# Reshaping a minibinder against ribosomal protein uS15

The binder covers a surface made of a loop and neighbouring helices on small ribosomal subunit protein uS15 from Methylorubrum extorquens. The loop offers polar side chains and backbone groups, while the helices present nonpolar patches and positive charges.

Target sequence: MSITAERKTALIKDYAKGNKDTGSPEVQIAILTERITNLTAHFKTHGKDNHSRRGLLKLVSQRRSLLDYLKRKEEARYRTLIERLGIRR

Starting binder, 79 residues: MSEEVRRILAEFDRLIRELEGVRYTPENREAIRDARMDLLINRQTLRNYGEFFSPEQIRAMRERLDRLRAIVERLMREQ

The two are predicted to dock like this:
Amino acid sequence: MSITAERKTALIKDYAKGNKDTGSPEVQIAILTERITNLTAHFKTHGKDNHSRRGLLKLVSQRRSLLDYLKRKEEARYRTLIERLGIRR
Amino acid sequence: MSEEVRRILAEFDRLIRELEGVRYTPENREAIRDARMDLLINRQTLRNYGEFFSPEQIRAMRERLDRLRAIVERLMREQ
């Protein structure tokens, strides 16, 4: 399930950084989190969709990889991000 | 897509290819993995979302690219 250009702009504004840090992990994780939320809500109303289920698992795996990277490189940024996005440990 | 963004993306691609040629050792394995992830994450973010970036955010990408270039060159020398 895609997100709108307006929503992408808002997420990028909120999570992208300038100057010496791009904020790229934060931007990607925030967008993935929104997509996961939207797709999870889709399952609650549209039942069994095996294609979308594989898509959800892919998004969750991608987010986990980025979260693991961020935690390894910048634990303080990781902790701030998971609290801000409501992601369980 | 602006010409500056295209040039930055081409540089990310070049560095990713160069890093693929660096031989893993126990001492450099973590550094290679981290550099590769940093390159891939930033390239993907710029490619997919760069049309929404301000000029300052584009400059941040260029500065990050320059730091990653130095890391890849160091890894190539030390293998």

At the start, the binder's second helix runs from target Arg72 and Tyr69 past Gln28 to Ile12, and its third helix lies along the target loop around Thr22. Nothing here is measured in a lab: structures and outcomes alike are computed predictions. Each variant is made from, and compared with, the best design so far, called the current lead.

## N48Q and M61F

Are N48Q and M61F likely to make the binder stickier? Yes, it is predicted to be stickier, and this variant becomes the lead.

Binder Asn48 has no steady partner, whereas Gln48, one carbon longer, hydrogen-bonds to target Gln28. Binder Phe61 rests against target Thr22, as the methionine does. Glutamine's reach may help, although other contacts with target Gln28 disappear and neither replacement is tested alone.

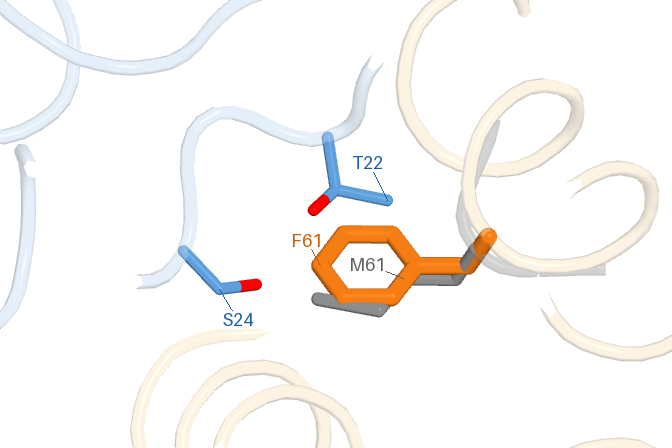
M61F beside target Thr22 and Ser24, with the old side chain gray, the new one orange and target residues blue. The close-ups each come from a single predicted structure, whose polar contacts are dashed; the text follows the consensus of the predictions, so the two can differ.

## I41V, Q44N and Q57R

Is complex formation favoured or disfavoured by I41V, Q44N and Q57R? It is strongly disfavoured in the prediction, so the lead stays.

Binder Val41 meets target Gly23 but loses isoleucine's contacts with Leu66 and Tyr69. Binder positions 44 and 57 only graze the target, before and after. A salt bridge from binder Asp34 to target Lys73 also goes, but no single replacement can be blamed.

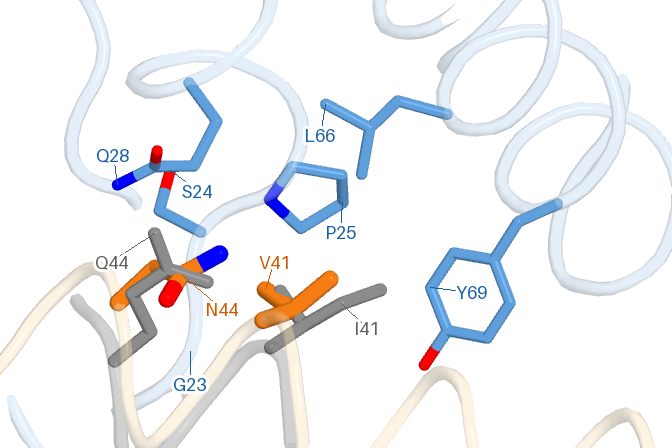
I41V and Q44N with target Gly23, Gln28, Leu66 and Tyr69.

## T45A, Y49M and Q57R

Would T45A, Y49M and Q57R hurt the binder's grip? No, the modelled grip improves, and all three carry forward.

Binder Ala45 gives up threonine's hydrogen bond to target Gln28 and sits against Gly23. Binder Met49 keeps tyrosine's contacts with target Ile12 and Val27, though not Lys8 and Ile31. Binder Arg57 lies against target Asn19 and hydrogen-bonds to Ser24 and the backbone of Asp21 and Thr22. The same arginine only skims this loop in the previous variant, so its role seems to depend on its neighbours.

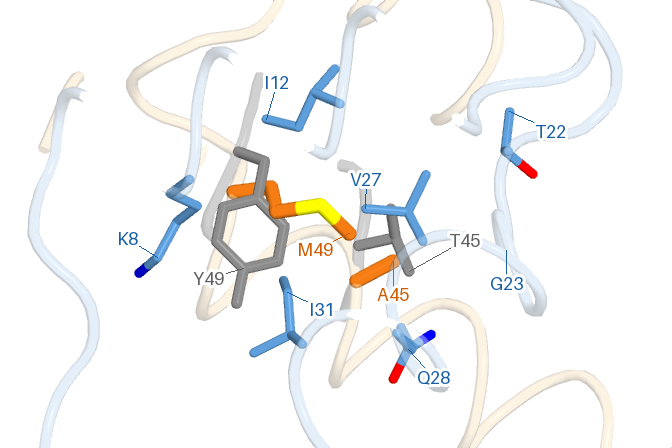
Y49M and T45A with target Ile12, Gly23, Val27 and Gln28.

## I41A, M49L and R57E

Does the variant with I41A, M49L and R57E lose or gain affinity? It loses much of its predicted affinity and is set aside.

No reliable bound arrangement emerges, so the new contacts are unknown. Glutamate cannot donate the hydrogen bonds that binder Arg57 gives the target loop, and alanine offers target Leu66 and Tyr69 less surface than isoleucine. Either could matter.

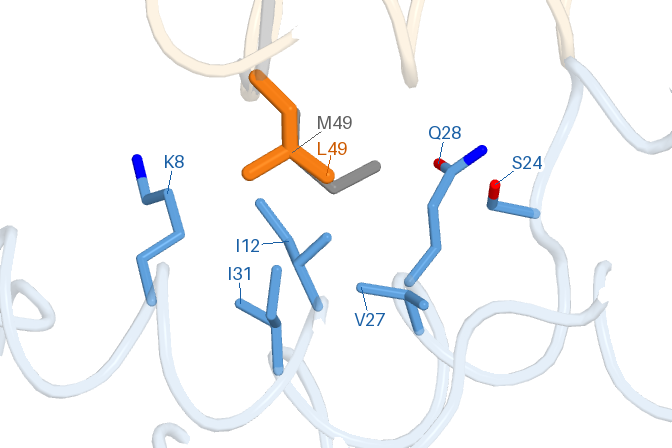
M49L laid onto the earlier design's pose, near target Ile12, Val27 and Ile31.

## E56A

Should someone ordering E56A expect better or worse binding than the current lead's? Far worse, by the prediction, so the glutamate stays.

Binder Glu56, on the third helix, touches and hydrogen-bonds to target Asn19. Alanine makes no lasting contact, and binder Ile41 and Asn42 lose loop contacts too. The glutamate probably helps hold the loop against the binder.

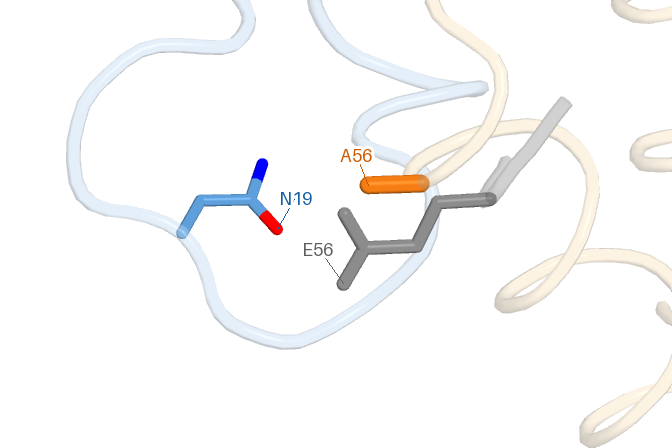
E56A beside target Asn19.

## M37Q and R64E

Are M37Q and R64E likely to make the binder stickier? No, it is predicted to be much less sticky, and neither is kept.

Binder Gln37 retains methionine's contact with target Tyr69 and adds a hydrogen bond to Arg72, while binder position 64 still only brushes target Thr22. Binder Ile41 and Asn42 lose their hold on target Gly23. A new hydrogen bond need not improve an interface as a whole.

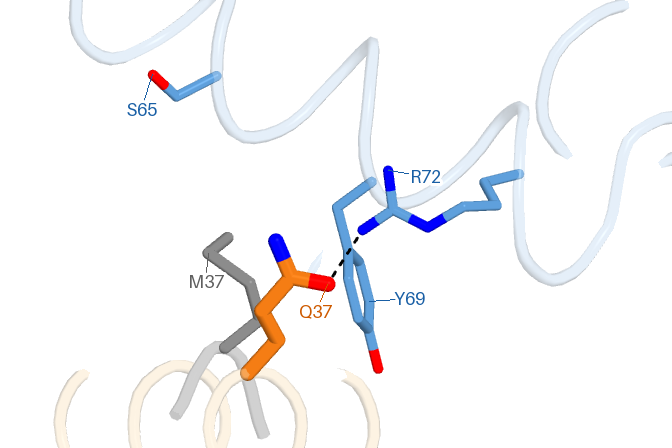
M37Q with target Ser65, Tyr69 and Arg72.

## F61D

Does F61D favour or disfavour complex formation? It is computed to disfavour it heavily, leaving the lead unchanged.

Binder Phe61 leans on target Thr22, whereas aspartate finds no steady partner. Hydrogen bonds from binder Asp38 to target Tyr69 and binder Asn42 to target Thr22 also vanish. A short, charged group seems a poor substitute for the ring's nonpolar surface.

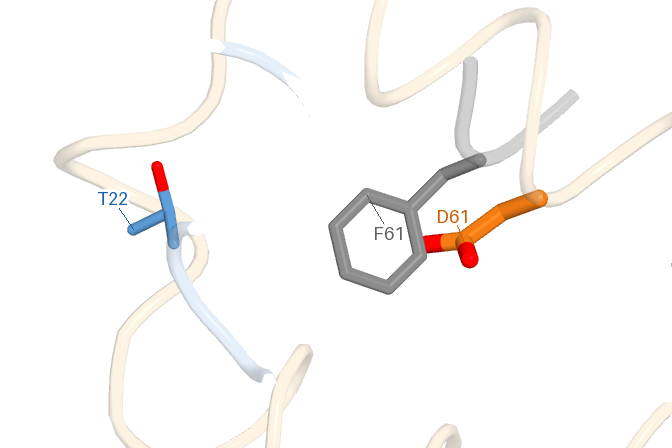
F61D beside target Thr22.

## A60L

Would A60L hurt the binder's grip? Yes, it is expected to weaken binding greatly, and the alanine stays.

Both side chains only skim the target loop, leucine along more of it. Binder Ile41 and Asn42 meanwhile lose loop contacts, suggesting that extra bulk on the third helix disturbs the fit of the second.

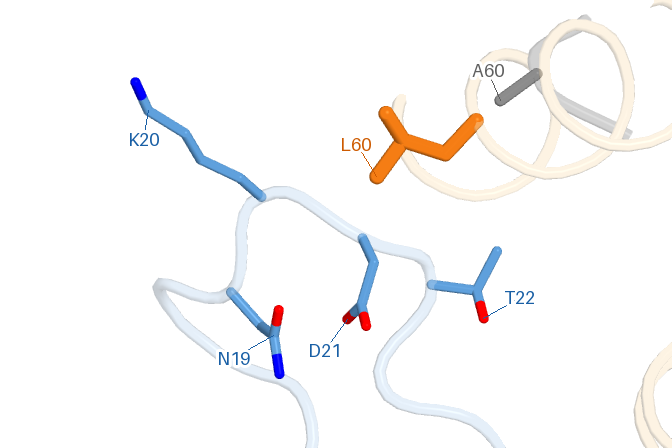
A60L with target Asn19, Lys20, Asp21 and Thr22.

## D38R, N42F and Q48E

Is affinity lost or gained with D38R, N42F and Q48E? Predicted affinity falls steeply, and the lead stands.

In the lead, binder Asp38 hydrogen-bonds to target Tyr69, binder Asn42 to target Thr22 and Gly23, and binder Gln48 to target Gln28. The variant cannot be placed with confidence, perhaps because three polar anchors change at once.

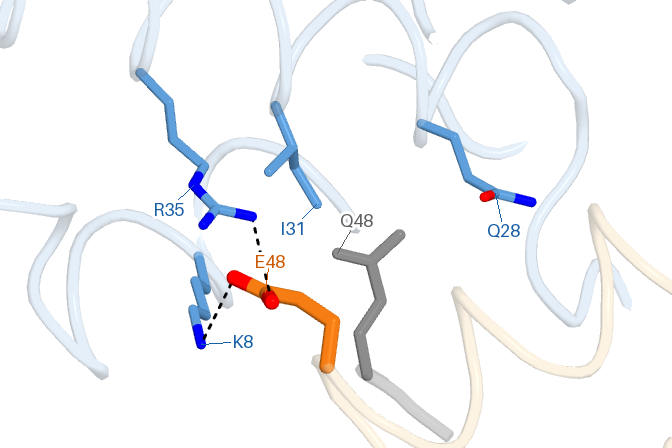
Q48E with target Lys8, Gln28, Ile31 and Arg35.

## D38N, Q48K and R57H

Would a binder ordered with D38N, Q48K and R57H bind better or worse? Much worse, as modelled, so none is kept.

Its position on the target is uncertain. Histidine may be too short to reproduce the loop bonds of binder Arg57, but the partners of target Tyr69 and Gln28 change as well.

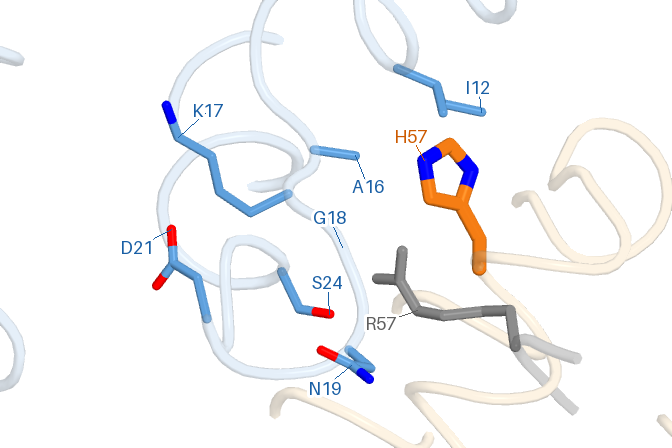
R57H near target Asn19, Asp21 and Ser24.

## I41L and R64Y

Are I41L and R64Y likely to give a stickier binder? No, the prediction is a far less sticky one, and both are dropped.

Binder Leu41 keeps most of isoleucine's contacts but trades target Leu66 for Pro25. Binder Tyr64, like the arginine, hardly reaches target Thr22. Leucine's different branching may matter, but these modest shifts do not explain so large a loss.

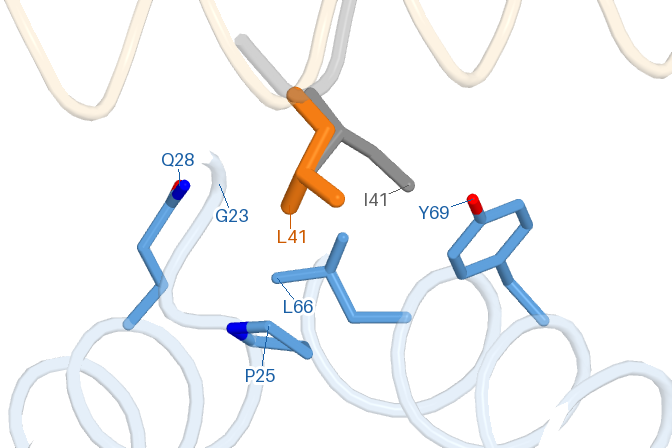
I41L with target Pro25, Leu66 and Tyr69.

## Q48D, R57N and F61M

Is the complex favoured or disfavoured by Q48D, R57N and F61M? It is predicted to be sharply disfavoured, and the lead holds.

There is no dependable structure to inspect. Shorter side chains at binder positions 48 and 57 may fail to reach target Gln28 and the loop, and the ring against target Thr22 is gone too.

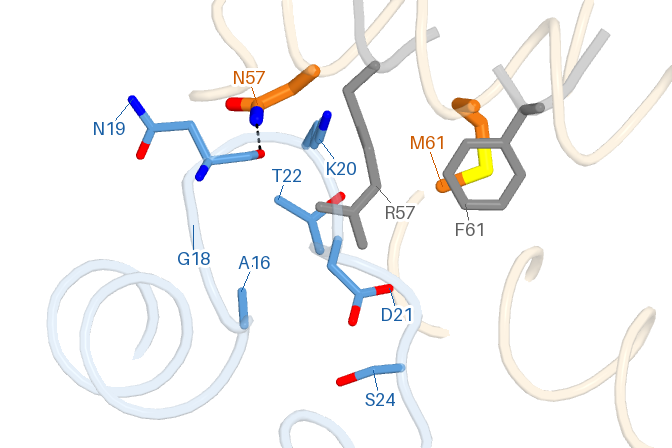
R57N and F61M near target Asn19, Asp21, Thr22 and Ser24.

## D34W and R57Q

Would D34W and R57Q hurt the binder's grip? Yes, the computed grip is far weaker, so neither carries forward.

Tryptophan cannot form the salt bridge between binder Asp34 and target Arg72, and glutamine lacks the reach and charge of binder Arg57. Both are plausible causes, but the variant's placement is unresolved.

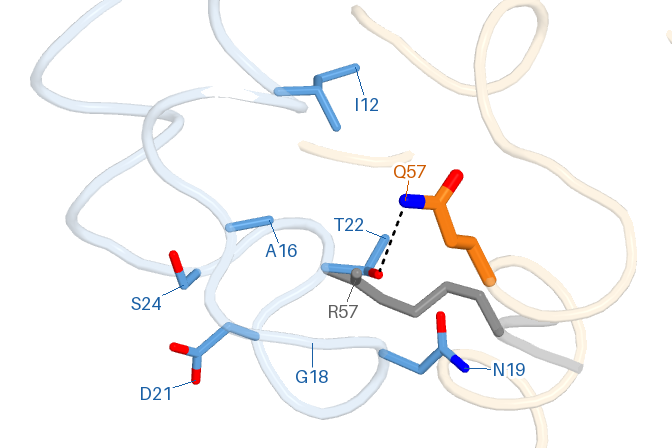
R57Q near target Asn19, Asp21, Thr22 and Ser24.

## I41V

Does the I41V variant lose or gain affinity relative to the current lead? It gains predicted affinity and becomes the lead.

Binder Val41 keeps isoleucine's contacts with target Gly23, Leu66 and Tyr69, and its backbone still bonds to target Gln28, so these contacts do not explain the gain. Valine branches like isoleucine with one carbon fewer and may fit more easily. Its earlier appearance with Q44N and Q57R, on a different lead, shows that a losing combination does not rule out each member.

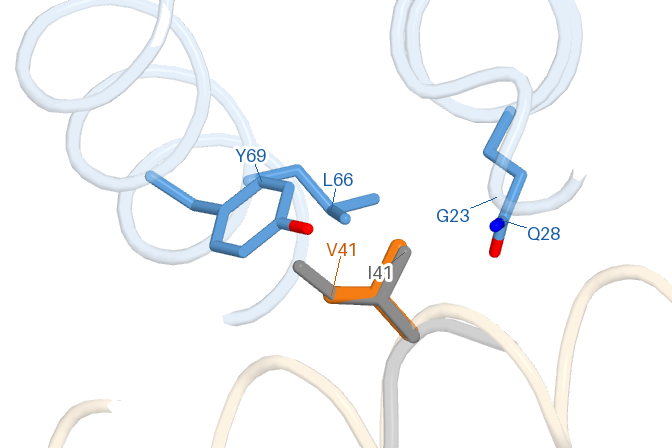
I41V with target Gly23, Gln28, Leu66 and Tyr69.

## D38T

If you order D38T, should you expect better or worse binding? Predicted binding is far worse, and the aspartate stays.

In the current lead, binder Asp38 hydrogen-bonds to target Tyr69 and forms a salt bridge with Lys73. Neutral threonine makes neither bond and merely brushes the tyrosine. New contacts with target Ser65 and Ile31 apparently cannot compensate.

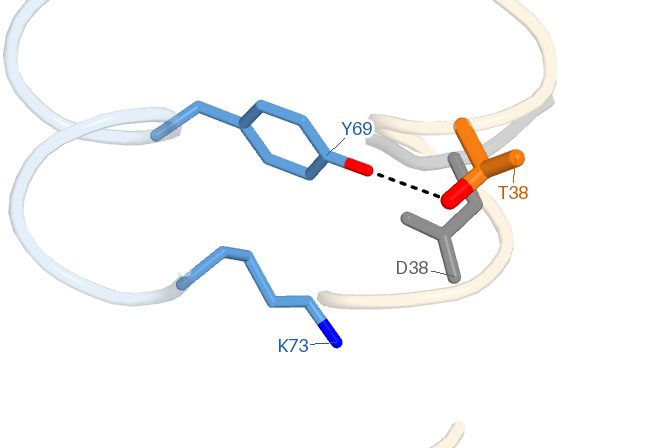
D38T beside target Tyr69 and Lys73.

## D38H

Is D38H likely to make the binder stickier? No, it is expected to be far less sticky, and the lead remains.

No trustworthy bound structure results. Histidine is bulkier than aspartate and lacks its negative charge, which supports the idea that target Tyr69 and Lys73 prefer a small acidic partner.

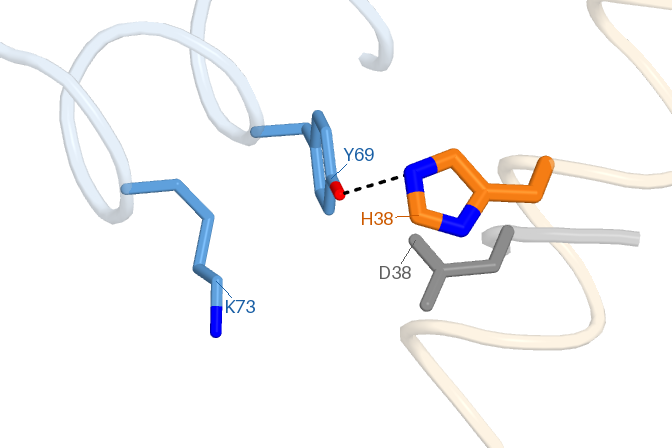
D38H beside target Tyr69 and Lys73.

## M37Q, N42Y and R64I

Do M37Q, N42Y and R64I favour or disfavour the complex? They strongly disfavour it in the prediction and are discarded.

The new contacts cannot be read reliably. Tyrosine may crowd the spot where binder Asn42 meets target Thr22 and Gly23. Isoleucine cannot supply the hydrogen bond that binder Arg64 now makes to the backbone of target Lys20, and glutamine gives target Tyr69 a more polar neighbour.

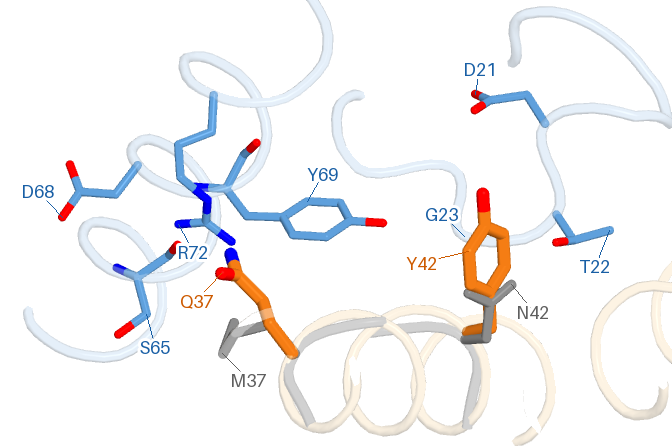
N42Y and M37Q laid onto the earlier design's pose, near target Thr22, Gly23 and Tyr69.

## N42R, Q48R and R64E

Would N42R, Q48R and R64E hurt the binder's grip? No, predicted binding holds about steady, and the lead is unchanged.

Binder Arg42 keeps the hydrogen bond to target Thr22 and exchanges the one to Gly23 for one to Tyr69. Binder Arg48 retains target Lys8 and Gln28, adding a bond to Gln62 and contact with Leu32. Binder Glu64 loses the bond to target Lys20. Gains and losses may cancel.

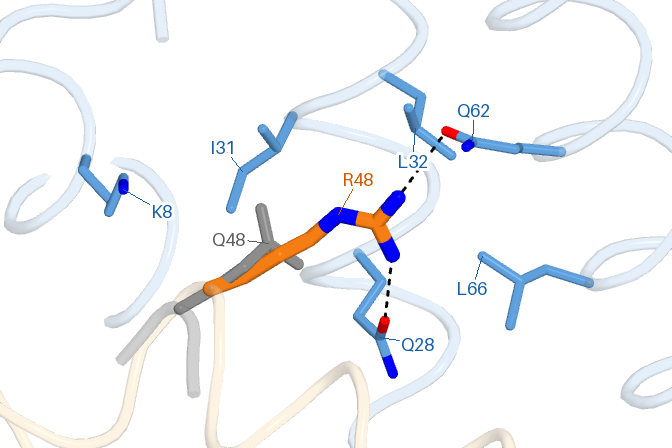
Q48R with target Lys8, Gln28, Leu32 and Gln62.

## D38I, V41Y and Q48E

Does the binder lose or gain affinity with D38I, V41Y and Q48E? A large loss is predicted, so the lead stays.

The variant has no convincing placement. Isoleucine removes the acid facing target Lys73, and tyrosine may be too large for valine's spot against target Leu66 and Tyr69. The effect of glutamate near target Gln28 cannot be separated from these.

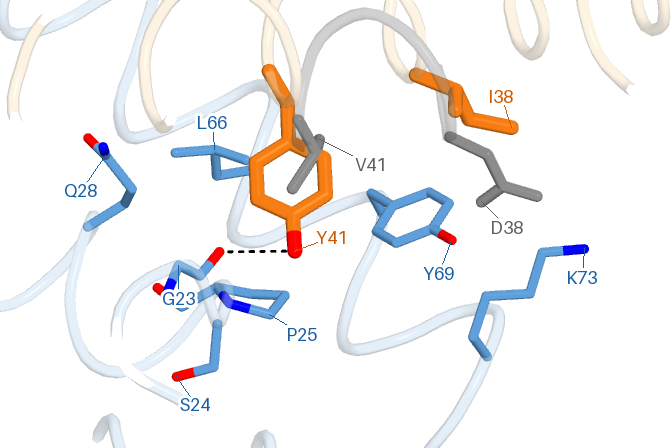
V41Y and D38I with target Gly23, Leu66, Tyr69 and Lys73.

## What this target wants from a binder

The best design carries I41V, T45A, N48Q, Y49M, Q57R and M61F. It is predicted to bind far better than the start, with a confidently modelled interface.

Final sequence: MSEEVRRILAEFDRLIRELEGVRYTPENREAIRDARMDLLVNRQALRQMGEFFSPERIRAFRERLDRLRAIVERLMREQ

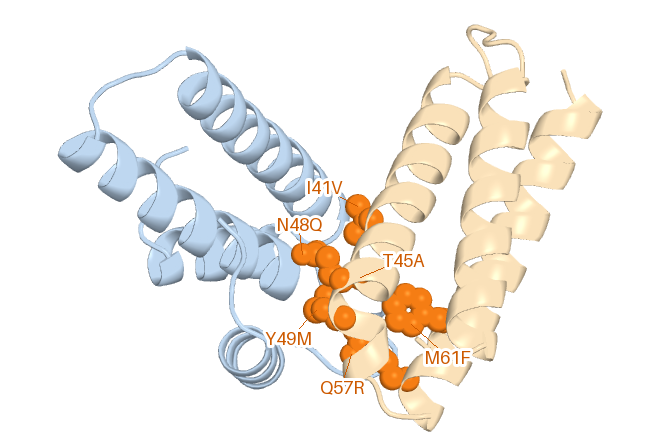
The final complex, with the target pale blue, the binder pale orange and side chains that differ from the start as orange spheres.

On the binder's second helix, the predictions favour aspartate at position 38, facing target Tyr69 and Lys73, and a compact, branched valine at 41, against target Gly23, Leu66 and Tyr69. Single replacements support both. Less directly, they favour an acid at 34 for target Arg72, a small residue at 45, a long hydrogen-bonding side chain at 48 for target Gln28, and nonpolar groups at 37, 49 and 52 to cover target Tyr69 and Ile12.

Along the target loop, the predictions favour hydrogen bonds from binder Asn42, Glu56 and Arg57, with a small Ala60 and a nonpolar Phe61. Binder positions 56, 60 and 61 are tested alone, whereas 42 and 57 change only in combinations.

The predictions argue against removing the binder's acids at 38 or 56, enlarging 60 to leucine, or putting aspartate at 61. Aromatic rings at 41 or 42, acids at 48 and replacements of binder Arg57 appear only in much poorer combinations, so they call for caution even though their individual effects are unknown.